The site on KstR, an HTH-type transcriptional repressor from Clostridium, poses a problem of mixed chemistry. Its helices present aliphatic and aromatic side chains right beside glutamates and an arginine, with a lysine-bearing loop nearby. A binder has to cover the oily surface without leaving those charges short of partners.

Target sequence: MPKIIRDLEKKIFNTSMELFLENGYEGVDMKMIAKKCSIAVGTLYNYYPNKKELYIAILNESWNDTFKRFDKLKTLQLTPREKVEKAILMLYEDIEKRRGLGKELLNKNIKDLIEDARVSEFKKALIKNMEMSISCLEKKEAYKDDNSINIRLAEILLVSIPILIESHRHEKEENIRFLNEMLDGFIL

The starting design is a 65-residue, three-helix minibinder: MSKKEKRKKILKLLLYLLLVSNNVDDDTVKFVLKAADRAFEEAGLSKEEAKEIVDEAIKSFLNLK

Structure prediction before any mutation:
């Protein structure tokens, strides 16, 4: 593929990411993206047929490294608690790097995005990786018979991270401590 | 567990409830509510002490905005 086409595709990615962050998924259209990229709308449509396809492409590329790092984390010589702490830190930094892009996946009000099979599988994979990390932790007596605790804690952590970043942008250490301390009420 | 540590546990659970209430599965909200109810029972707090913790949680949540 010619370098110029790859360079333009990267510009479209970065520009679209900024627009989605500033305006939310629903506040962006293809005209806005093309204008900010200084290209004709027709040129943009040669790369992506619509806003949803562009958004999903950004998600897939952005999160591929995160899933690879989850796989590597499983093989490290660390305690289960240390692995969960690294998973929380990794997710926090990946969400922070993307400036909250993808928080719409956790918003039940954007049904056409949430109902896409690719988005659904991405969300399930992210939750499942956290759930598996948490499943290796011994639970307090009150929770040892709760078959749903791992997925409940995983969902709470994943939803909390973007909210904390948005509300407490300059308090990263405190936000990560808060997330880890949530687990203290449930694990040994 | 000290009374101070039990109070902190309740405060954190209430903060999580407020933080996630409209963004998670209803079953996850129920899970946090059940955990908070258990923490209140274990702490043996007076009605006044429980109200103070709830008020503190609401103040902390408003500071998150």
């Amino acid at each position: 593929m010619p370098k110029i086409i790859r360079d333009l595709e990267k510009k479209i990615f970065n520009t679209s990411m900024e627009l989605f962050l500033e305006n939310g998924y629903e506040g962006v259209d293809m005209k806005m993206i093309a204008k900010k990229c200084s290209i004709a709308v027709g040129t943009l449509y040669n790369y992506y047929p619509n806003k949803k396809e562009l958004y999903i492409a950004i998600l897939n590329e952005s999160w591929n490294d995160t899933f690879k790092r989850f796989d590597k984390l499983k093989t490290l010589q660390l305690t289960p608690r240390e692995k969960v702490e690294k998973a929380i830190l990794m997710l926090y930094e990946d969400i922070e790097k993307r400036r909250g892009l993808g928080k719409e996946l956790l918003n039940k009000n954007i049904k056409d995005l949430i109902e896409d099979a690719r988005v659904s599988e991405f969300k399930k994979a992210l939750i499942k990786n956290m759930e598996m990390s948490i499943s290796c932790l011994e639970k307090k007596e009150a929770y040892k018979d709760d078959n749903s605790i791992n997925i409940r804690l995983a969902e709470i952590l994943l939803v909390s991270i973007p909210i904390l970043i948005e509300s407490h942008r300059h308090e990263k250490e405190e936000n990560i401590r808060f997330l880890n301390e949530m687990l203290d009420g449930f694990i040994l | 567990m000290s009374k101070k540590e039990k109070r902190k546990k309740i405060l954190k659970l209430l903060l999580y409830l407020l933080l996630v209430s409209n963004n998670v599965d209803d079953d996850t909200v129920k899970f946090v509510l059940k955990a908070a109810d258990r923490a209140f029972e274990e702490a043996g707090l007076s009605k006044e002490e429980a109200k103070e913790i709830v008020d503190e949680a609401i103040k902390s949540f408003l500071n998150l905005k």

All structures and effects described here are computed predictions, and real binding may differ. Each variant is built from and compared with the reference, the best design up to that point. Residues numbered up to 65 belong to the binder, and those above 100 to the target.

At the outset, the binder's helix 1 lies against target I163, F178 and F186, and the loop after it crosses V159. On helix 2, T28 hydrogen-bonds to target R152 and E155, while F31 nestles among Y143, I149, R152, L153, I156 and F186.

## Variant 1: I10V/D25S/L64Y

The I10V/D25S/L64Y variant is expected to bind about as well as the reference. In the loop, S25 keeps the backbone hydrogen bond that D25 makes to target E155 and adds another. On helix 3, Y64 trades leucine's contact with H168 for a hydrogen bond to S167, and V10 on helix 1 only grazes the target. The new bonds bring no clear net gain, so the starting design stays.

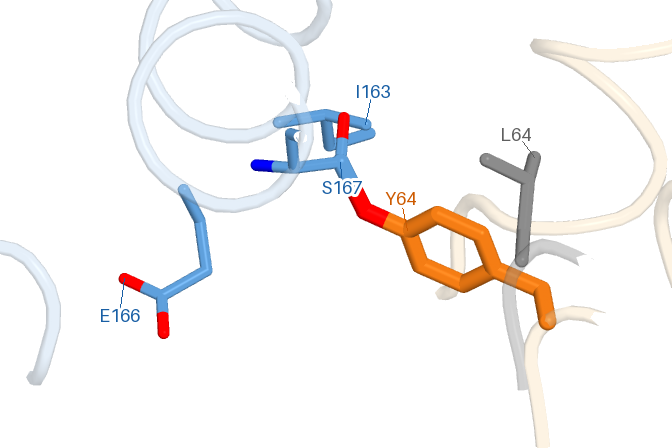
L64Y near target I163, E166 and S167, with the old binder laid onto the new pose, the old side chain in gray, the new in orange and target residues in blue. The close-ups each come from a single predicted structure, whose polar contacts are dashed; only those that persist from model to model count as bonds in the text.

## Variant 2: L19V/T28F/F31Q

With L19V/T28F/F31Q in place, the target is predicted to be engaged less well, and the binder cannot be placed reliably. Phenylalanine lacks the hydroxyl that T28 offers to R152 and E155, glutamine puts a polar amide in F31's largely nonpolar pocket, and valine shortens L19's reach toward I163. Any of these could be responsible, and none is kept.

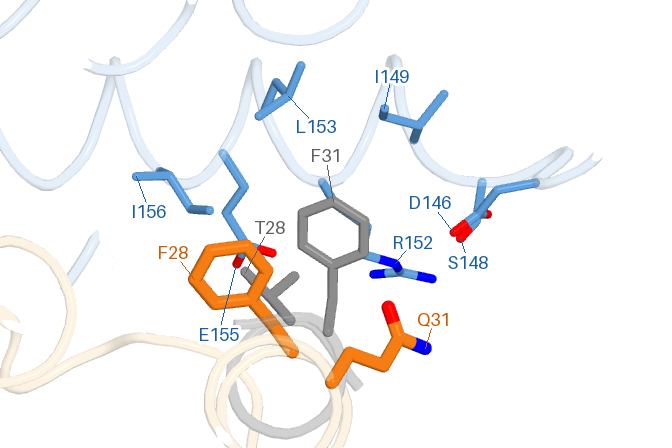
F31Q and T28F near target I149, R152, E155 and I156, with the variant laid onto the earlier design's pose.

## Variant 3: L13F/N23Y/L64Y

In the presence of L13F/N23Y/L64Y, predicted binding appears enhanced. Where L13 meets target F186, F13 lies against S160, L164, F178 and M182. In the loop, Y23 extends asparagine's contact with V159 to L106 and K123, whereas Y64 merely brushes E166.

The binder also shifts, with K6 replacing K12 as the salt-bridge partner of E181. The rings at 13 and 23 plausibly help by covering more nonpolar surface, though neither is tested alone. This becomes the reference.

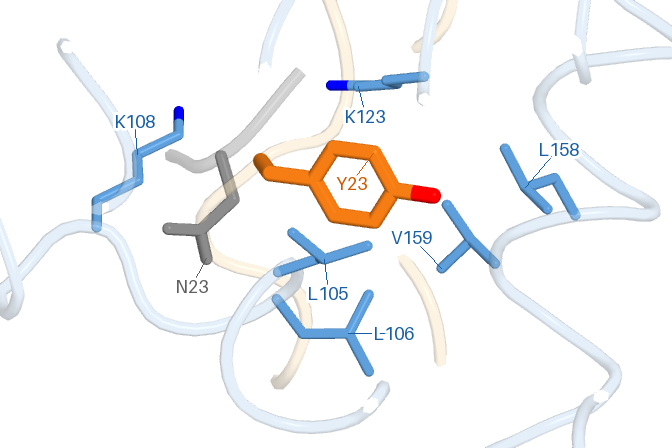
N23Y near target L106, K123 and V159, with the old binder laid onto the new pose.

## Variant 4: L14Y/L17S/Y23F

The L14Y/L17S/Y23F variant's predicted affinity sinks below that of the reference. On helix 1, L14 rests against target M182 and L17 against I156 and V159, but neither replacement holds a lasting contact. F23 keeps L106 and V159, exchanging K123 for I163. The binder moves and loses the K6 salt bridge, with K12 taking over again. Losing the leucines' hydrophobic contacts is a likely cost, and the variant is dropped.

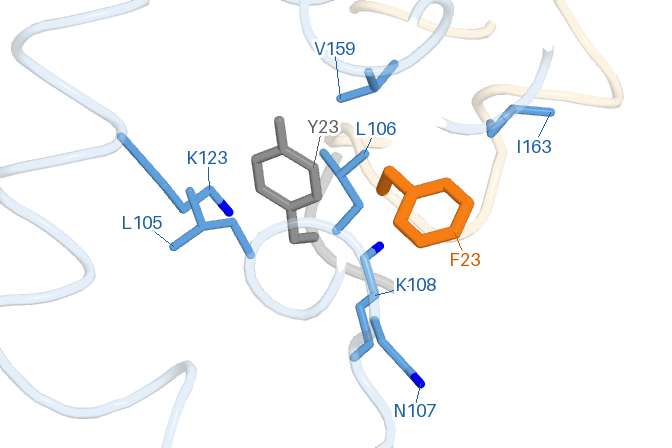
Y23F beside target L106, K123, V159 and I163.

## Variant 5: L14V/Y23W/T28Y/F31Y

Judged against the reference, L14V/Y23W/T28Y/F31Y is expected to confer greatly diminished binding. No trustworthy complex emerges, so only the old contacts offer clues. Tyrosine has a hydroxyl, but holds it much farther out than T28 does, probably too far for the same bonds to R152 and E155. The F31 pocket and the L106 contact also receive larger groups, while valine shortens the side chain facing M182. All four are discarded.

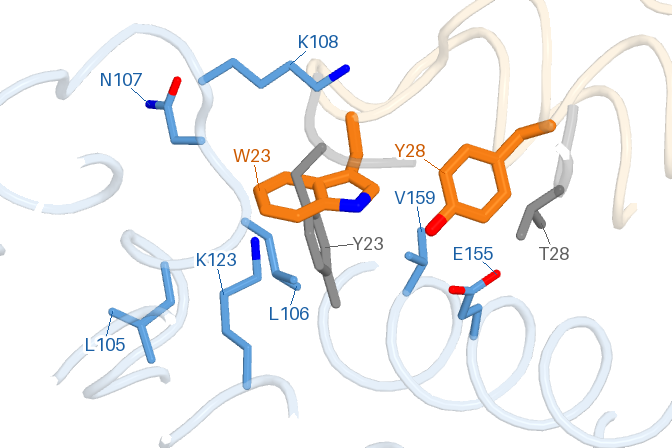
Y23W and T28Y near target L106, K123, E155 and V159.

## Variant 6: N22Q/V24L/D25S/D27E

Binding after N22Q/V24L/D25S/D27E is predicted to be much stronger. In the reference, D25 forms a salt bridge with target R152 but sits close to the like-charged E155. Serine's neutral hydroxyl can both donate and accept hydrogen bonds, and S25 now bonds to both residues. L24 adds E155 to valine's contact with V159, Q22 keeps the backbone bond to K108, and E27, like D27, only skims R152.

Relief of charge repulsion is an attractive explanation. Yet D25S brings no net gain in variant 1, so any benefit may depend on the shifted pose or the neighboring mutations. All four carry forward.

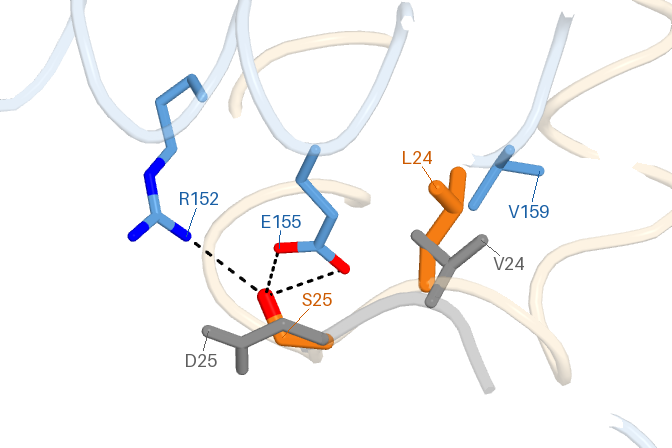
D25S and V24L next to target R152, E155 and V159.

## Variant 7: K9M/S25L/T28S

The K9M/S25L/T28S variant is expected to bind far more weakly than the reference, and its position on the target is uncertain. Leucine cannot supply S25's side-chain hydrogen bonds to R152 and E155. S28 retains a hydroxyl but lacks threonine's methyl group, which may matter for packing against I156. Methionine also removes the charge from K9, which lies against F178. The reference stands.

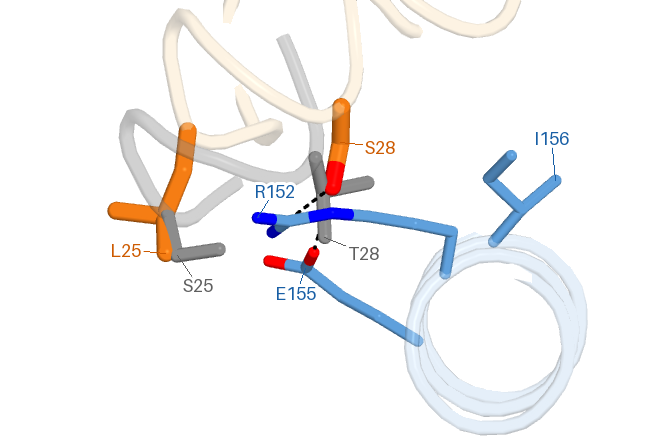
T28S and S25L near target R152, E155 and I156.

## Variant 8: F13H/L24V/R38I

With F13H/L24V/R38I in place, the target is predicted to be engaged less well. F13 spans target S160, F178 and M182, whereas the smaller, more polar histidine keeps only F178, and the binder shifts. V24 still meets E155 and V159, and I38 on helix 2 still meets A142 and Y143. That makes position 13 the leading suspect, and the mutations are set aside.

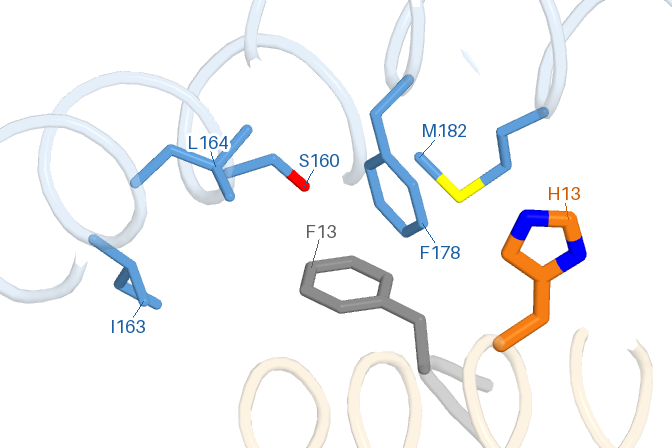
F13H among target S160, I163, L164, F178 and M182.

## Variant 9: L17F/L24E/E27N

In the presence of L17F/L24E/E27N, predicted binding appears sharply diminished, with no dependable placement of the binder. L24 lies against target E155 and V159, so a glutamate there would face a like charge and a nonpolar side chain. L17 only lightly contacts I156 and S160, but a rigid ring may not fit in its place. E27 has little contact with R152 to lose. Nothing is carried forward.

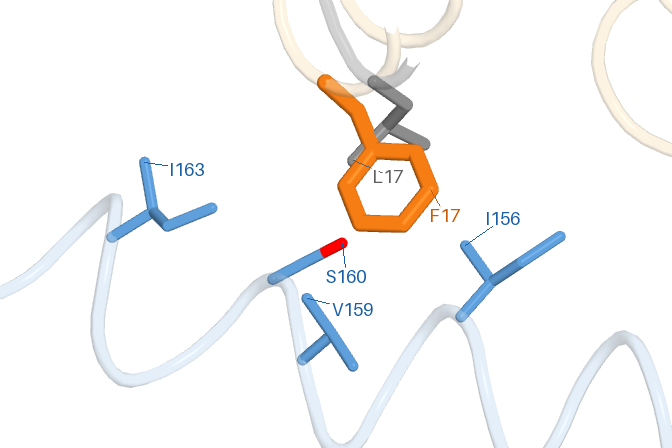
L17F near target I156, V159, S160 and I163.

## Variant 10: S25R/F31E

The S25R/F31E variant's computed affinity falls far below that of the reference, and no convincing complex is predicted. On paper, R25 could pair with target E155, and E31 with R152. But arginine also brings a long, positive side chain toward R152, and glutamate would have to shed water to enter the pocket lined by I149, L153, I156 and F186. Both are left behind.

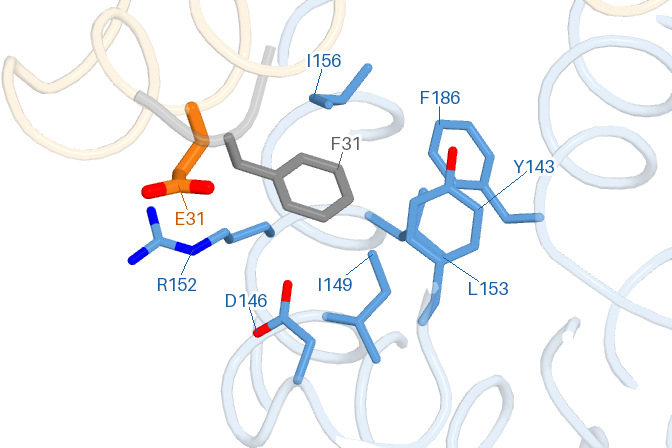
F31E among target Y143, D146, I149, R152, L153, I156 and F186.

## Variant 11: Y16W/E27R/R38L

Judged against the reference, Y16W/E27R/R38L is predicted to confer weaker binding. On helix 1, W16 touches target I163 just as tyrosine does. L38 keeps Y143 but loses A142, and R27 puts a positive charge near R152, although it hardly reaches it. With new contacts appearing elsewhere, including a K9 salt bridge to E181, the interface does not clearly explain the decline. The reference is unchanged.

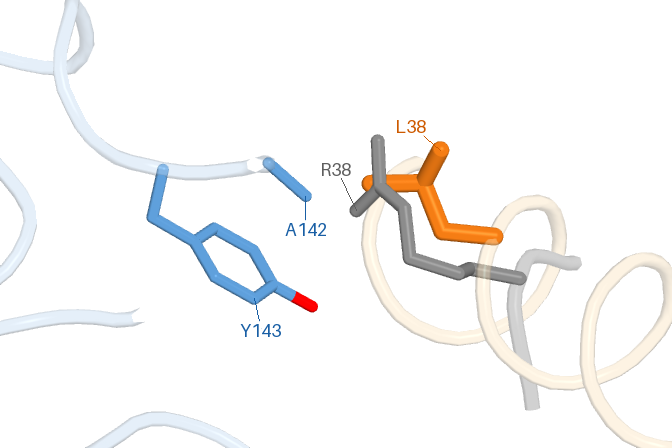
R38L beside target A142 and Y143.

## Variant 12: A35M/R38L

Binding after A35M/R38L is expected to be much weaker. M35 meets target F186, as alanine does, and L38 again loses A142. This time F31 also loses Y143. Position 35 is one helical turn from F31, so the long methionine may crowd that pocket, though it is never tested without R38L. Neither is adopted.

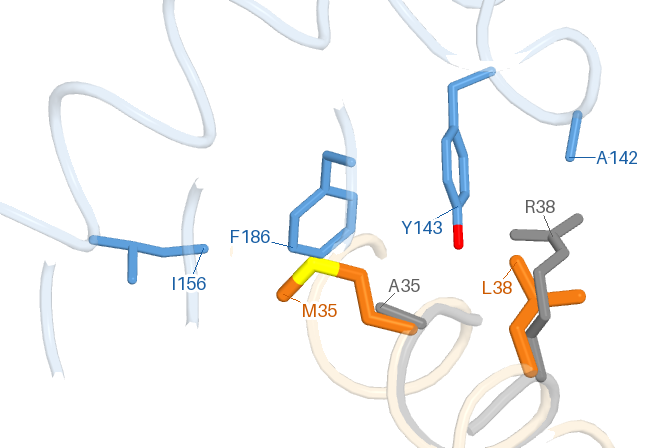
A35M and R38L near target A142, Y143, I156 and F186.

## Variant 13: A39F/S60M

The A39F/S60M variant is predicted to show stronger binding than the reference. A39 has no lasting contact with the target, but F39 reaches G185 and F186. Glycine has no side chain, which can leave room for a ring to lie against the helix. Elsewhere, F13 gains I163. Position 60 on helix 3 stays clear of the target, so F39 is the likelier contributor. Both join the reference.

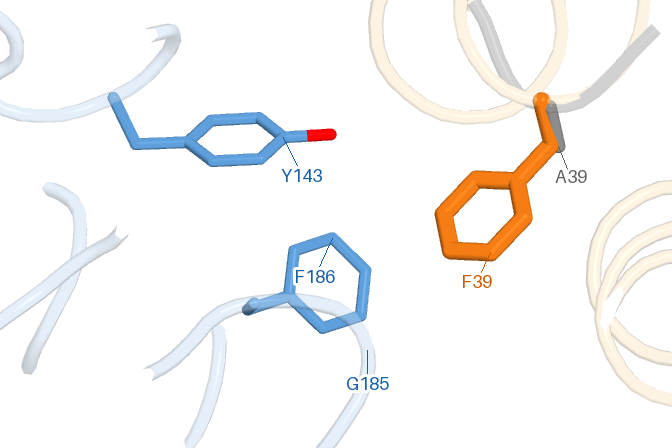
A39F next to target Y143, G185 and F186.

## Variant 14: Y23W/F31Y/R38K

With Y23W/F31Y/R38K in place, the target is predicted to be engaged far less well. Y31 hydrogen-bonds to target D146 but gives up F31's contacts with Y143, L153, I156 and F186, suggesting that the hydroxyl draws the ring away from its hydrophobic partners. K38 loses arginine's hold on A142 and Y143. W23 keeps L106 and V159 and picks up I163, which F13 loses. The new hydrogen bond seems poor compensation, and the variant is dropped.

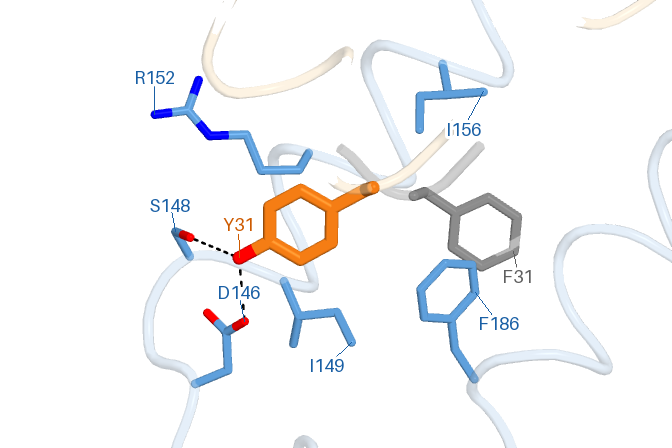
F31Y near target D146, I149, R152, I156 and F186, with the old binder laid onto the new pose.

## Variant 15: A36V/A43Y/F61Y

In the presence of A36V/A43Y/F61Y, predicted binding appears enhanced. Positions 36 and 43 on helix 2 and 61 on helix 3 make no persistent target contact before or after. K6 regains its salt bridge to E181, perhaps through a small adjustment of the binder's helices, but the contacts do not show how the mutations act. All three are kept.

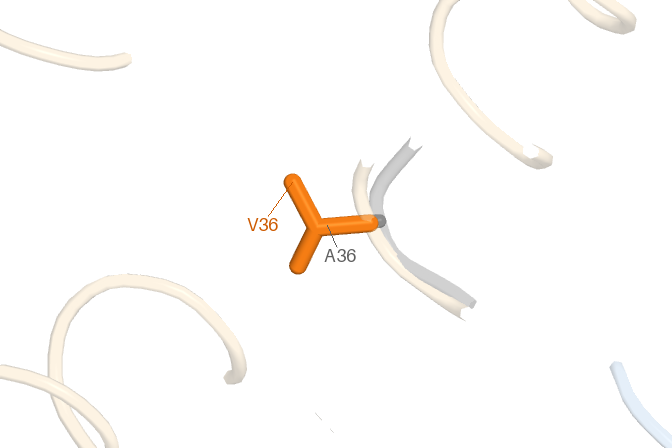
A36V, with no target residue close enough to be drawn.

## What the target asks of a binder

Variant 15 is the best design overall, with a confidently modelled interface and far stronger predicted binding than the start.

Final sequence: MSKKEKRKKILKFLLYLLLVSQYLSDETVKFVLKAVDRFFEEYGLSKEEAKEIVDEAIKMYLNYK

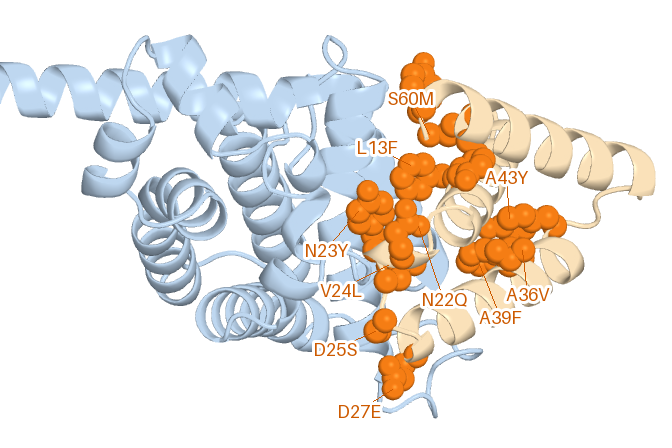
The whole final complex, with the target in pale blue, the binder in pale orange and side chains that differ from the start as orange spheres.

The predictions favor phenylalanine at three binder positions: 31 in the pocket around target I149, L153 and I156, 13 against F178 and M182, and 39 over G185 and F186. At the target's R152 and E155, they favor small, neutral hydroxyl side chains, serine at 25 and threonine at 28.

Around this core, the preferred loop sets Y23 against L106 and V159, with L24 also covering V159. A35 stays small next to F186, and R38 lies along A142 and Y143. Salt bridges sit at the edges, from K6 to E181 and from D26 to K108.

The changes to avoid are polar or charged groups at 31, even tyrosine's hydroxyl, histidine at 13, an acid at 24, and bulk at 25, 28 or 35. Because every variant combines mutations, these are patterns across the predictions rather than isolated effects.